# Nanobody design against a Sphingobium GFA family protein

This site posed a problem of mixed chemistry: it was made largely of loops, and it set acidic side chains and an arginine beside a stretch of leucine, cysteine and glycine. A binder had to accommodate charged groups while fitting against backbone and small nonpolar surfaces. The target was a GFA family protein from Sphingobium, possibly one domain of it, and the binder was a nanobody (VHH). All structures were models, and every change in binding was estimated from them rather than measured.

Target sequence: MAHGAGCLCGQVRISIDAEPMAARMCWCRLCQYLGGGSGTVNVCFPSDKVTTTGEVHWHASVADSGNAMRRGFCPECGTPLFSLAESRPHLTFIRAGALDDPDLLGPQAVIWTDAAPGWAHLDPELPHYPAQIPPVA

Starting nanobody: EVQLVESGGGVVQPGGSLRLSCAASGSISSFNMMAWYRQAPGKQRELVALIISSGSTKSADSVKGRFTISRVNAKDTVYLQMNSLRPEDTALYYCYMWQLTYSGGKEYWGQGTLVTVSS

In silico complex, binder last:
């Protein structure tokens, strides 16, 4: 069954013909810039099952881990959509907030908790990791 | 549940024009985005043009300058004006709408209308 995702204005639509592989909440400082007072929740899918229409703009950066990253967003409305590590092109992370069904898969861990501000509420029922954890397969 | 019904397809000579219509069974003013897609035999469905609630539009490069999407909210109808038609525009054309509700996003597809461009 295909899952849907996209931006707030609708000009980017994403179709995913796979079940999610993993989901994580990240509190690194880069994710905080995207989260608007939060980190980001990122849901992992096989890249070859993800089809995108509309215009996506990409910001290239180097993660604290040293990995080259591309972060995709809608240029019309600004919605964050994608996070891609260039070292792992077979995996596509989609921001959970862009999913048509927000309950598709919730975060299974909270990472970069050492970077979270003191007021952040970190779900105590989830494993917490102070920094980066091993990549999804 | 909103239903979408396309009309206006047909056979036309190269260089000709057609206007496609998509009638919605409910108010289109509540939708975030409306679009036309097309699918030629043996090919994947591709975006042709979209319009968002602000009135801003985008079109595929292959149809820029030739096709124009528009809407009339009072008629709950979206249009595709197709000018300077070429044989490669031959496809089944689908109306599409997307709506964000408080509980999530919903997609709506029409059944399609056939456009054939041949001499």
């Amino acid at each position: 069954m295909a899952h849907g995702a996209g931006c707030l204005c609708g000009q980017v639509r994403i179709s995913i013909d796979a079940e999610p592989m993993a989901a994580r909440m990240c509190w690194c400082r880069l994710c905080q810039y995207l989260g608007g007072g939060s980190g980001t929740v990122n849901v992992c899918f096989p890249s070859d099952k993800v089809t995108t229409t509309g215009e996506v703009h990409w910001h290239a950066s180097v993660a604290d881990s040293g990995n080259a990253m591309r972060r995709g967003f809608c240029p019309e409305c600004g919605t964050p959509l994608f996070s891609l590590a260039e070292s792992r092109p077979h995996l596509t992370f989609i921001r959970a907030g862009a999913l048509d069904d927000p309950d598709l898969l919730g975060p299974q861990a909270v990472i970069w908790t050492d970077a979270a501000p003191g007021w952040a509420h970190l779900d105590p029922e989830l494993p917490h990791y102070p920094a980066q954890i091993p990549p999804v397969a | 549940e909103v239903q979408l019904v396309e009309s206006g397809g047909g056979v036309v000579q190269p260089g000709g024009s057609l206007r496609l219509s998509c009638a919605a069974s409910g108010s289109i003013s509540s939708f975030n985005m409306m679009a036309w897609y097309r699918q030629a035999p043996g090919k994947q469905r591709e975006l042709v043009a979209l319009i968002i609630s602000s009135g801003s539009t985008k079109s595929a490069d292959s149809v820029k300058g030739r096709f124009t999407i528009s809407r009339v909210n009072a008629k709950d109808t979206v249009y595709l004006q197709m000018n300077s038609l070429r044989p490669e525009d031959t496809a089944l054309y689908y109306c599409y709408m997307w709506q964000l509700t408080y509980s999530g996003g919903k997609e709506y597809w029409g059944q399609g209308t056939l456009v054939t461009v041949s001499s």

Numbering ran sequentially along each chain, not by an antibody scheme. Each design was made from and compared with the incumbent, the best design up to that point.

## 1. I52L and Y96L

With I52L in CDR2 and Y96L in CDR3, computed binding went up. Leu52 kept the isoleucine's packing against target Cys9 and Gln11 and also reached target Glu76. Leu96 made no lasting contact, whereas the tyrosine had hydrogen-bonded to and lain against target Arg13. Elsewhere, binder Tyr37 gained packing with target Thr53, and binder Trp98 with target Leu8. The added packing may have outweighed the loss, though neither swap was tested alone. This design became the incumbent.

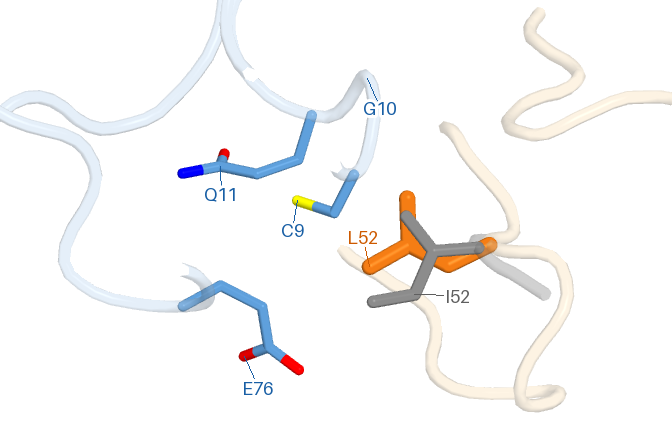
I52L is shown with target Cys9, Gly10, Gln11 and Glu76, with the old side chain in gray, the new one in orange and target residues in blue. Throughout, dashed lines are the polar contacts of just the one model drawn; the discussion ignores those that don't recur across predictions.

## 2. N32S and S103K

Computed binding went down when N32S in CDR1 was paired with S103K in CDR3. Binder Asn32 had hydrogen-bonded to the backbone of target Leu8, but the shorter serine only grazed Leu8 and Cys9. Lys103 found no steady partner, despite the serine's proximity to acidic target Asp100. Binder Trp98 also lost a hydrogen bond to that aspartate. The missing bonds plausibly explained the decline, and both swaps were dropped.

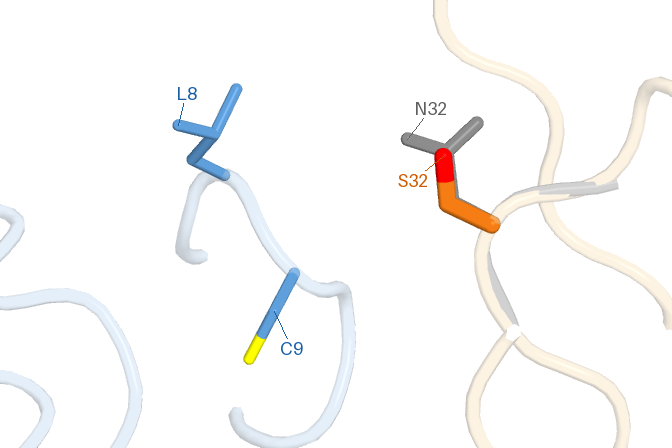
N32S is shown beside target Leu8 and Cys9.

## 3. N32M, K58N and S103W

N32M, K58N in CDR2 and S103W together sent computed binding sharply down. Met32 lacked the amide that had bonded to the backbone of target Leu8. Asn58, short and neutral, gave up the lysine's salt bridge to target Glu55 and its packing on target Gln11. Trp103 settled against nothing, and binder Trp98 again lost its bond to target Asp100. Losing the salt bridge may have deepened the fall. The incumbent stayed.

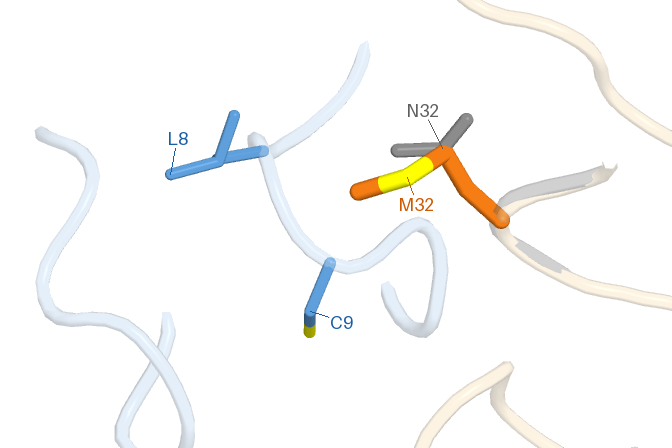
N32M appears with target Leu8 and Cys9.

## 4. G104H

The single CDR3 swap G104H made computed binding go up. The glycine had only brushed target Asp100 and Pro102, while histidine packed against target Asp101 and hydrogen-bonded to it. An imidazole offers both a flat surface and a hydrogen-bond donor, which likely suited this acidic loop. His104 was carried forward.

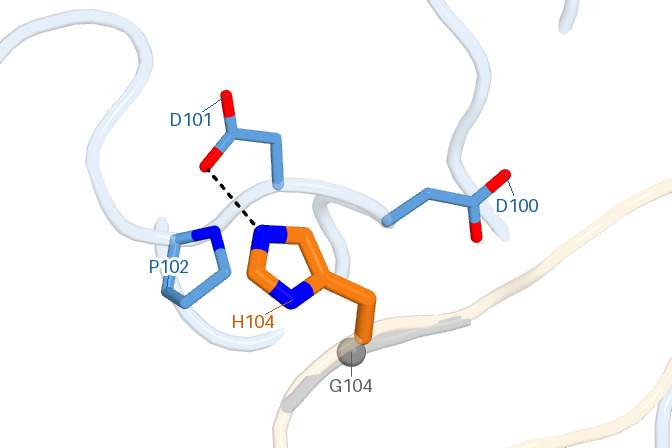
G104H is drawn with target Asp100, Asp101 and Pro102.

## 5. K58R, L100F and G105E

Computed binding went far down with K58R and the CDR3 swaps L100F and G105E. The binder could no longer be placed reliably, so its new contacts were unknown. Arg58 retained the charge that had paired with target Glu55, and Phe100 enlarged a residue that had scarcely met target Leu8. Glu105 added an acid where glycine had made a backbone-to-backbone hydrogen bond with target Asp100, making crowding or repulsion a possible cause. None was kept.

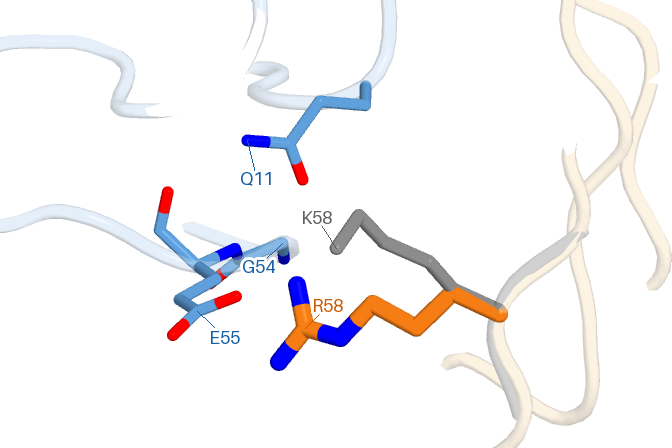
K58R, with the variant laid onto the earlier design's pose, is shown near target Gln11, Gly54 and Glu55.

## 6. G105P

On its own, G105P drove computed binding steeply down. No dependable binding arrangement emerged. Proline has no backbone NH and restricts the chain's shape, so it probably could not reproduce the glycine's main-chain pairing with target Asp100. Gly105 remained.

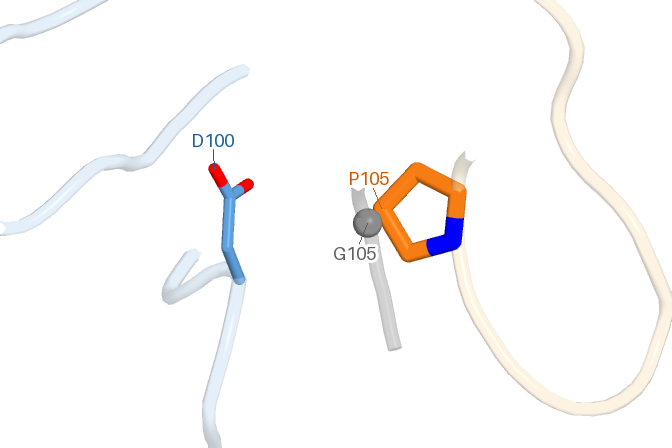
G105P is shown with target Asp100.

## 7. H104R and E107Y

For the CDR3 pair H104R and E107Y, computed binding went down heavily. The model left the binder's position uncertain. The swaps removed the histidine that had engaged target Asp101 and the glutamate that had formed a salt bridge with target Arg13. Arginine might have been expected to suit an acidic loop, but its effect could not be separated from the tyrosine's. Both were discarded.

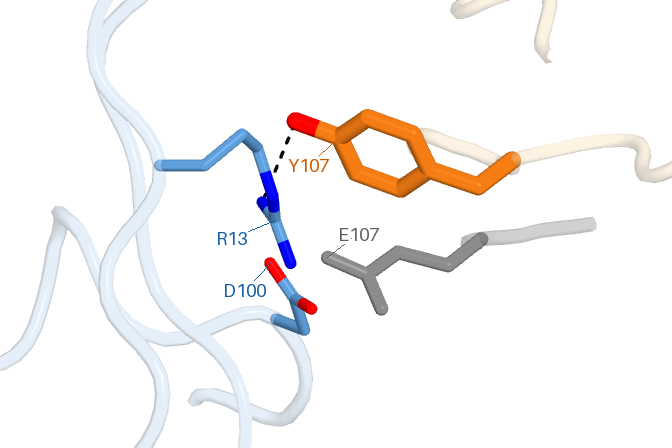
E107Y is drawn beside target Arg13 and Asp100.

## 8. L50S and W98F

Combining L50S in CDR2 with W98F in CDR3 took computed binding a long way down. No trustworthy complex was obtained. Binder Leu50 had rested on target Gln11, while binder Trp98 had spanned target Leu8, Gly10 and Arg13 and hydrogen-bonded to Asp100. Both replacements were smaller, and phenylalanine lacked the indole NH, so either could have undermined the interface. The incumbent was retained.

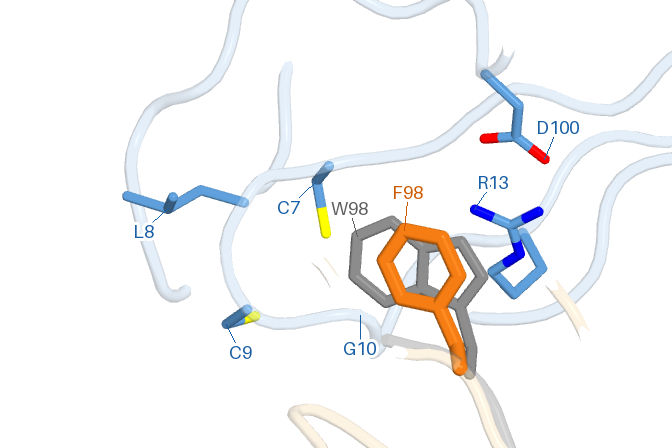
W98F appears with target Cys7, Leu8, Cys9, Gly10, Arg13 and Asp100.

## 9. G105A and E107Q

Computed binding went markedly down after G105A and E107Q. Ala105 touched target Asp100 but lost the backbone hydrogen bond. Gln107 removed a negative charge near that aspartate, yet traded the salt bridge and packing with target Arg13 for a hydrogen bond. Binder Trp98 lost its bond to target Asp100, and binder His104 let go of target Asp101. These wider losses suggested that CDR3 had shifted, perhaps to make room for the added methyl group. Neither swap was kept.

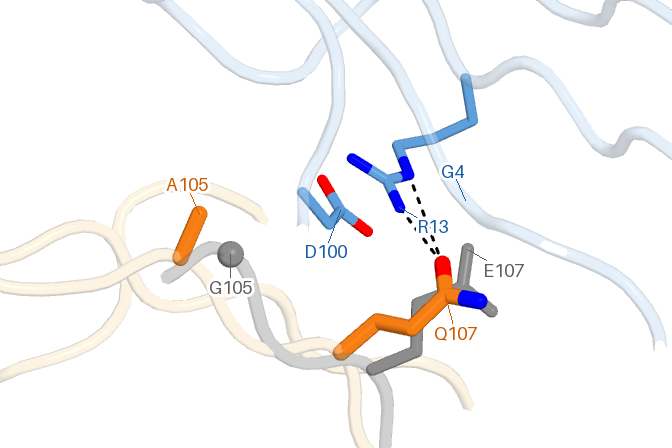
E107Q and G105A are shown with target Gly4, Arg13 and Asp100.

## 10. L96Y, S103L and E107W

With L96Y, S103L and E107W, all in CDR3, computed binding went up. The restored Tyr96 again packed against and hydrogen-bonded to target Arg13. Trp107 gave up the glutamate's salt bridge to that arginine, but it lay against target His3, Gly4 and Asp100 and removed the like charge near Asp100. Leu103 stayed as peripheral as the serine, and binder His104 lost its hydrogen bond to target Asp101 while still packing there.

Tyrosine may have taken over the arginine while tryptophan covered fresh surface, although no swap was isolated. All three entered the new incumbent.

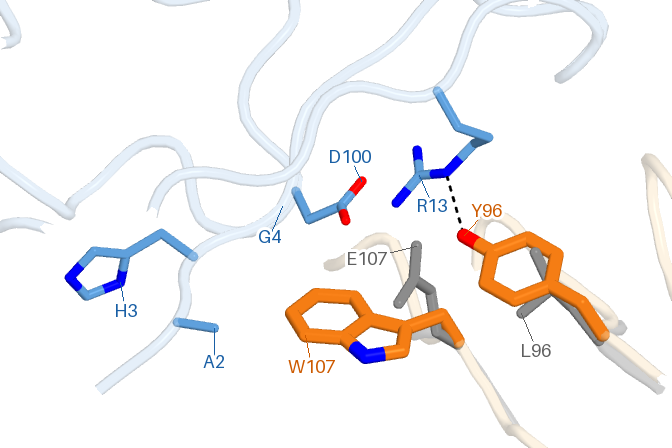
E107W and L96Y are drawn with target Ala2, His3, Gly4, Arg13 and Asp100.

## 11. L50P, L52V and Y96D

L50P, L52V and Y96D brought computed binding far down. The binder had no well-defined placement. Proline could have distorted the strand facing target Gln11, and valine may have been too short to reach target Glu76. Aspartate offered target Arg13 an opposite charge but none of the tyrosine's reach or ring surface. The cause remained unresolved, and the set was dropped.

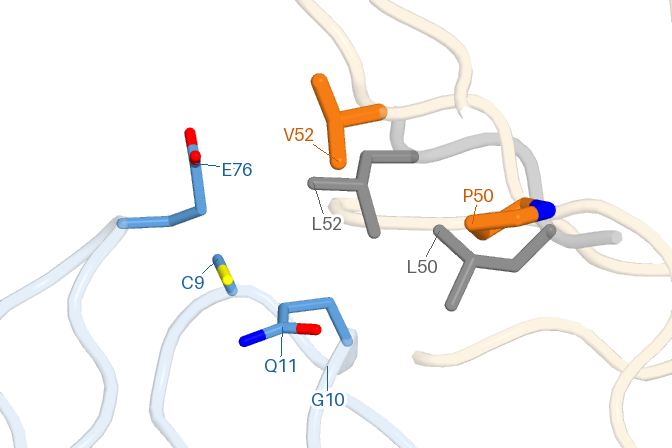
L52V and L50P are shown near target Cys9, Gly10, Gln11 and Glu76.

## 12. L50Q

Computed binding went down sharply with L50Q alone. Gln50 still packed against target Gln11 and even added a hydrogen bond to its backbone, while binder Asn32 lost its bond to the backbone of target Leu8. The contacts did not readily explain so large a fall, though burying a polar amide in place of leucine may have been costly. Leu50 stayed.

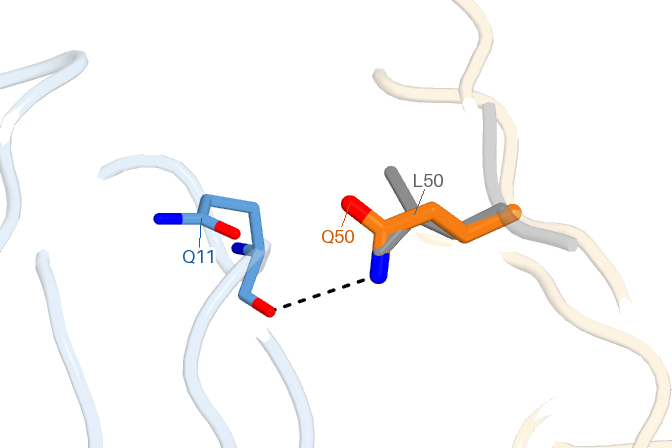
L50Q is shown against target Gln11.

## 13. W98Y, L103S and W107H

When W98Y, L103S and W107H were made together, computed binding went steeply down. The model could not settle on a complex. Smaller rings replaced both the binder tryptophan over target Leu8, Gly10 and Arg13 and the one over target His3 and Gly4. Lost aromatic surface seemed a likelier cause than the serine, which earlier incumbents had carried. The incumbent held.

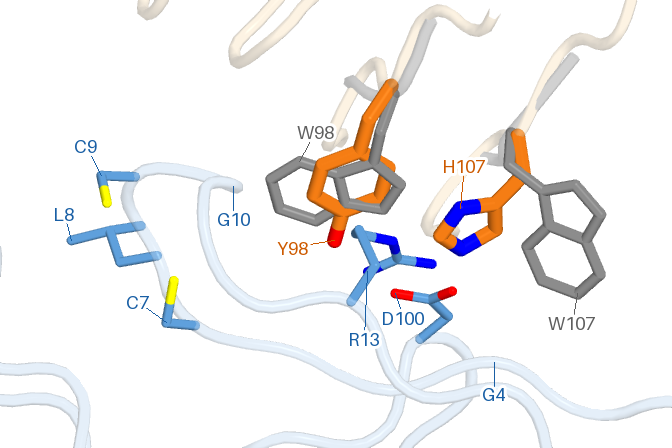
W107H and W98Y, with the variant laid onto the earlier design's pose, appear with target Gly4, Cys7, Leu8, Cys9, Gly10, Arg13 and Asp100.

## 14. M33I, L100I and G105H

M33I in CDR1, joined by L100I and G105H, pushed computed binding far down. No reliable placement was found. Binder Met33 had lain across target Gly10 and Arg13, where a branched residue might fit poorly, and His105 put bulk at the backbone contact with target Asp100. Either could have mattered more than the change at binder position 100, which had hardly touched the target. All were rejected.

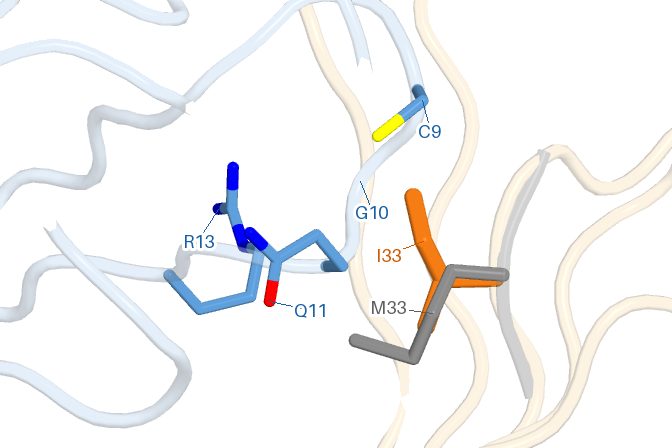
M33I, with the variant laid onto the earlier design's pose, is drawn with target Cys9, Gly10, Gln11 and Arg13.

## 15. M33V

M33V by itself made computed binding go down by a wide margin. The binder's position again became uncertain. Valine, like isoleucine, branches next to the backbone and reaches less far than methionine, suggesting that the surface over target Gly10 and Arg13 called for a long, flexible chain. Met33 was retained.

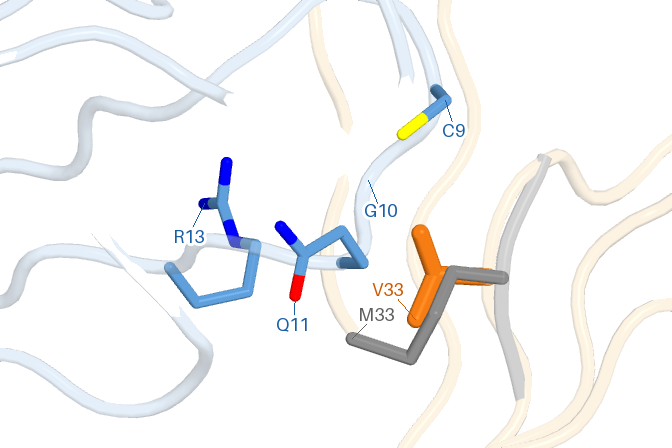
M33V, with the variant laid onto the earlier design's pose, is shown beside target Cys9, Gly10, Gln11 and Arg13.

## 16. L50R and L100V

Computed binding went heavily down for L50R with L100V. No credible arrangement resulted. Arginine put a long, charged chain where leucine had packed against target Gln11, while valine trimmed a marginal contact with target Leu8. In light of L50Q, the arginine was the likelier cause. Neither was carried forward.

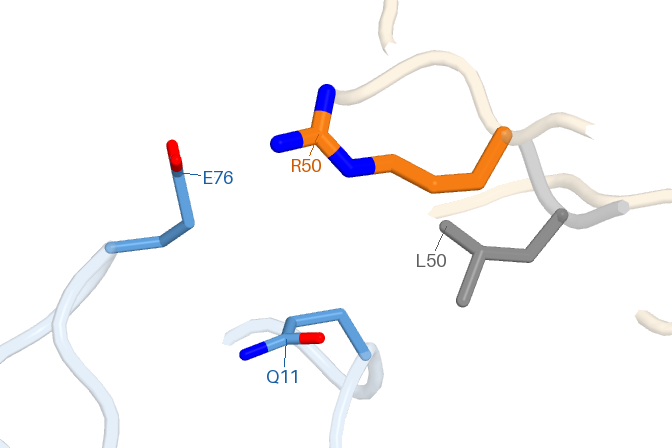
L50R appears with target Gln11 and Glu76.

## 17. Y96I

The lone swap Y96I sent computed binding far down. The complex could not be modelled with confidence. Isoleucine lacked the ring and hydroxyl with which tyrosine had met target Arg13. Leucine had been tolerated here, but only while binder Glu107 also held the arginine, so Tyr96 may have mattered more once that salt bridge was gone. Isoleucine's different branching could also have contributed. Tyr96 stayed.

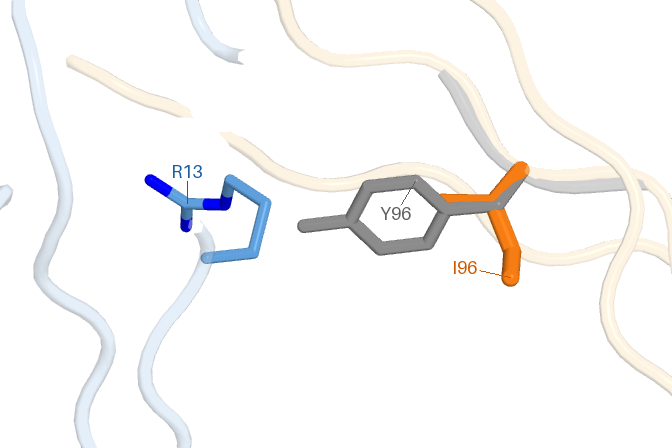
Y96I, with the variant laid onto the earlier design's pose, is shown with target Arg13.

## What the predictions favored

Design 10 was the best overall, with a confidently modelled interface and computed binding far above that of the start. It differed from the starting nanobody by I52L, S103L, G104H and E107W.

Final nanobody: EVQLVESGGGVVQPGGSLRLSCAASGSISSFNMMAWYRQAPGKQRELVALILSSGSTKSADSVKGRFTISRVNAKDTVYLQMNSLRPEDTALYYCYMWQLTYLHGKWYWGQGTLVTVSS

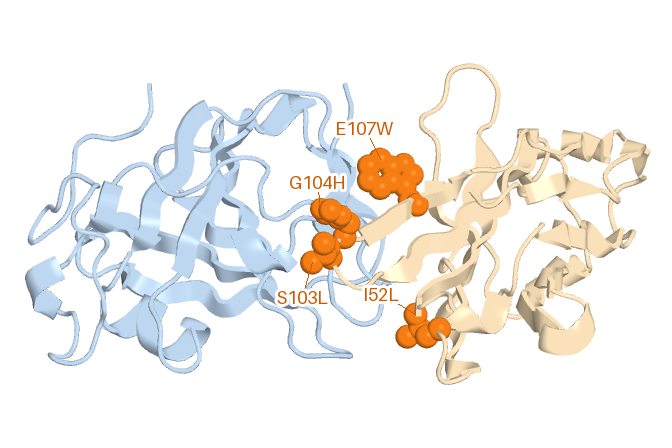
The final complex is shown with the target in pale blue, the binder in pale orange and side chains that differ from the start as orange spheres.

The predictions favored large, uncharged side chains around target Gly10 and Arg13: a flexible Met33, an aromatic Tyr96 able to hydrogen-bond, and Trp98, which also reached target Asp100. Along the target's acidic loop, they favored binder Gly105 for backbone pairing, His104 against Asp101, and Trp107 extending to His3 and Gly4. Target Gln11 was best met by leucines at binder positions 50 and 52. Binder Asn32 bonded to the backbone of target Leu8, Lys58 paired with target Glu55, and framework Tyr37 and Leu47 covered target Thr53. Binder positions 100 and 103 made little contact.

The clearest things to avoid, on evidence from single swaps, were valine at binder position 33, glutamine at 50, isoleucine at 96 and proline at 105. Combined swaps also argued, less directly, against any side chain at 105, smaller rings in place of the tryptophans, and the loss of Asn32 or Lys58.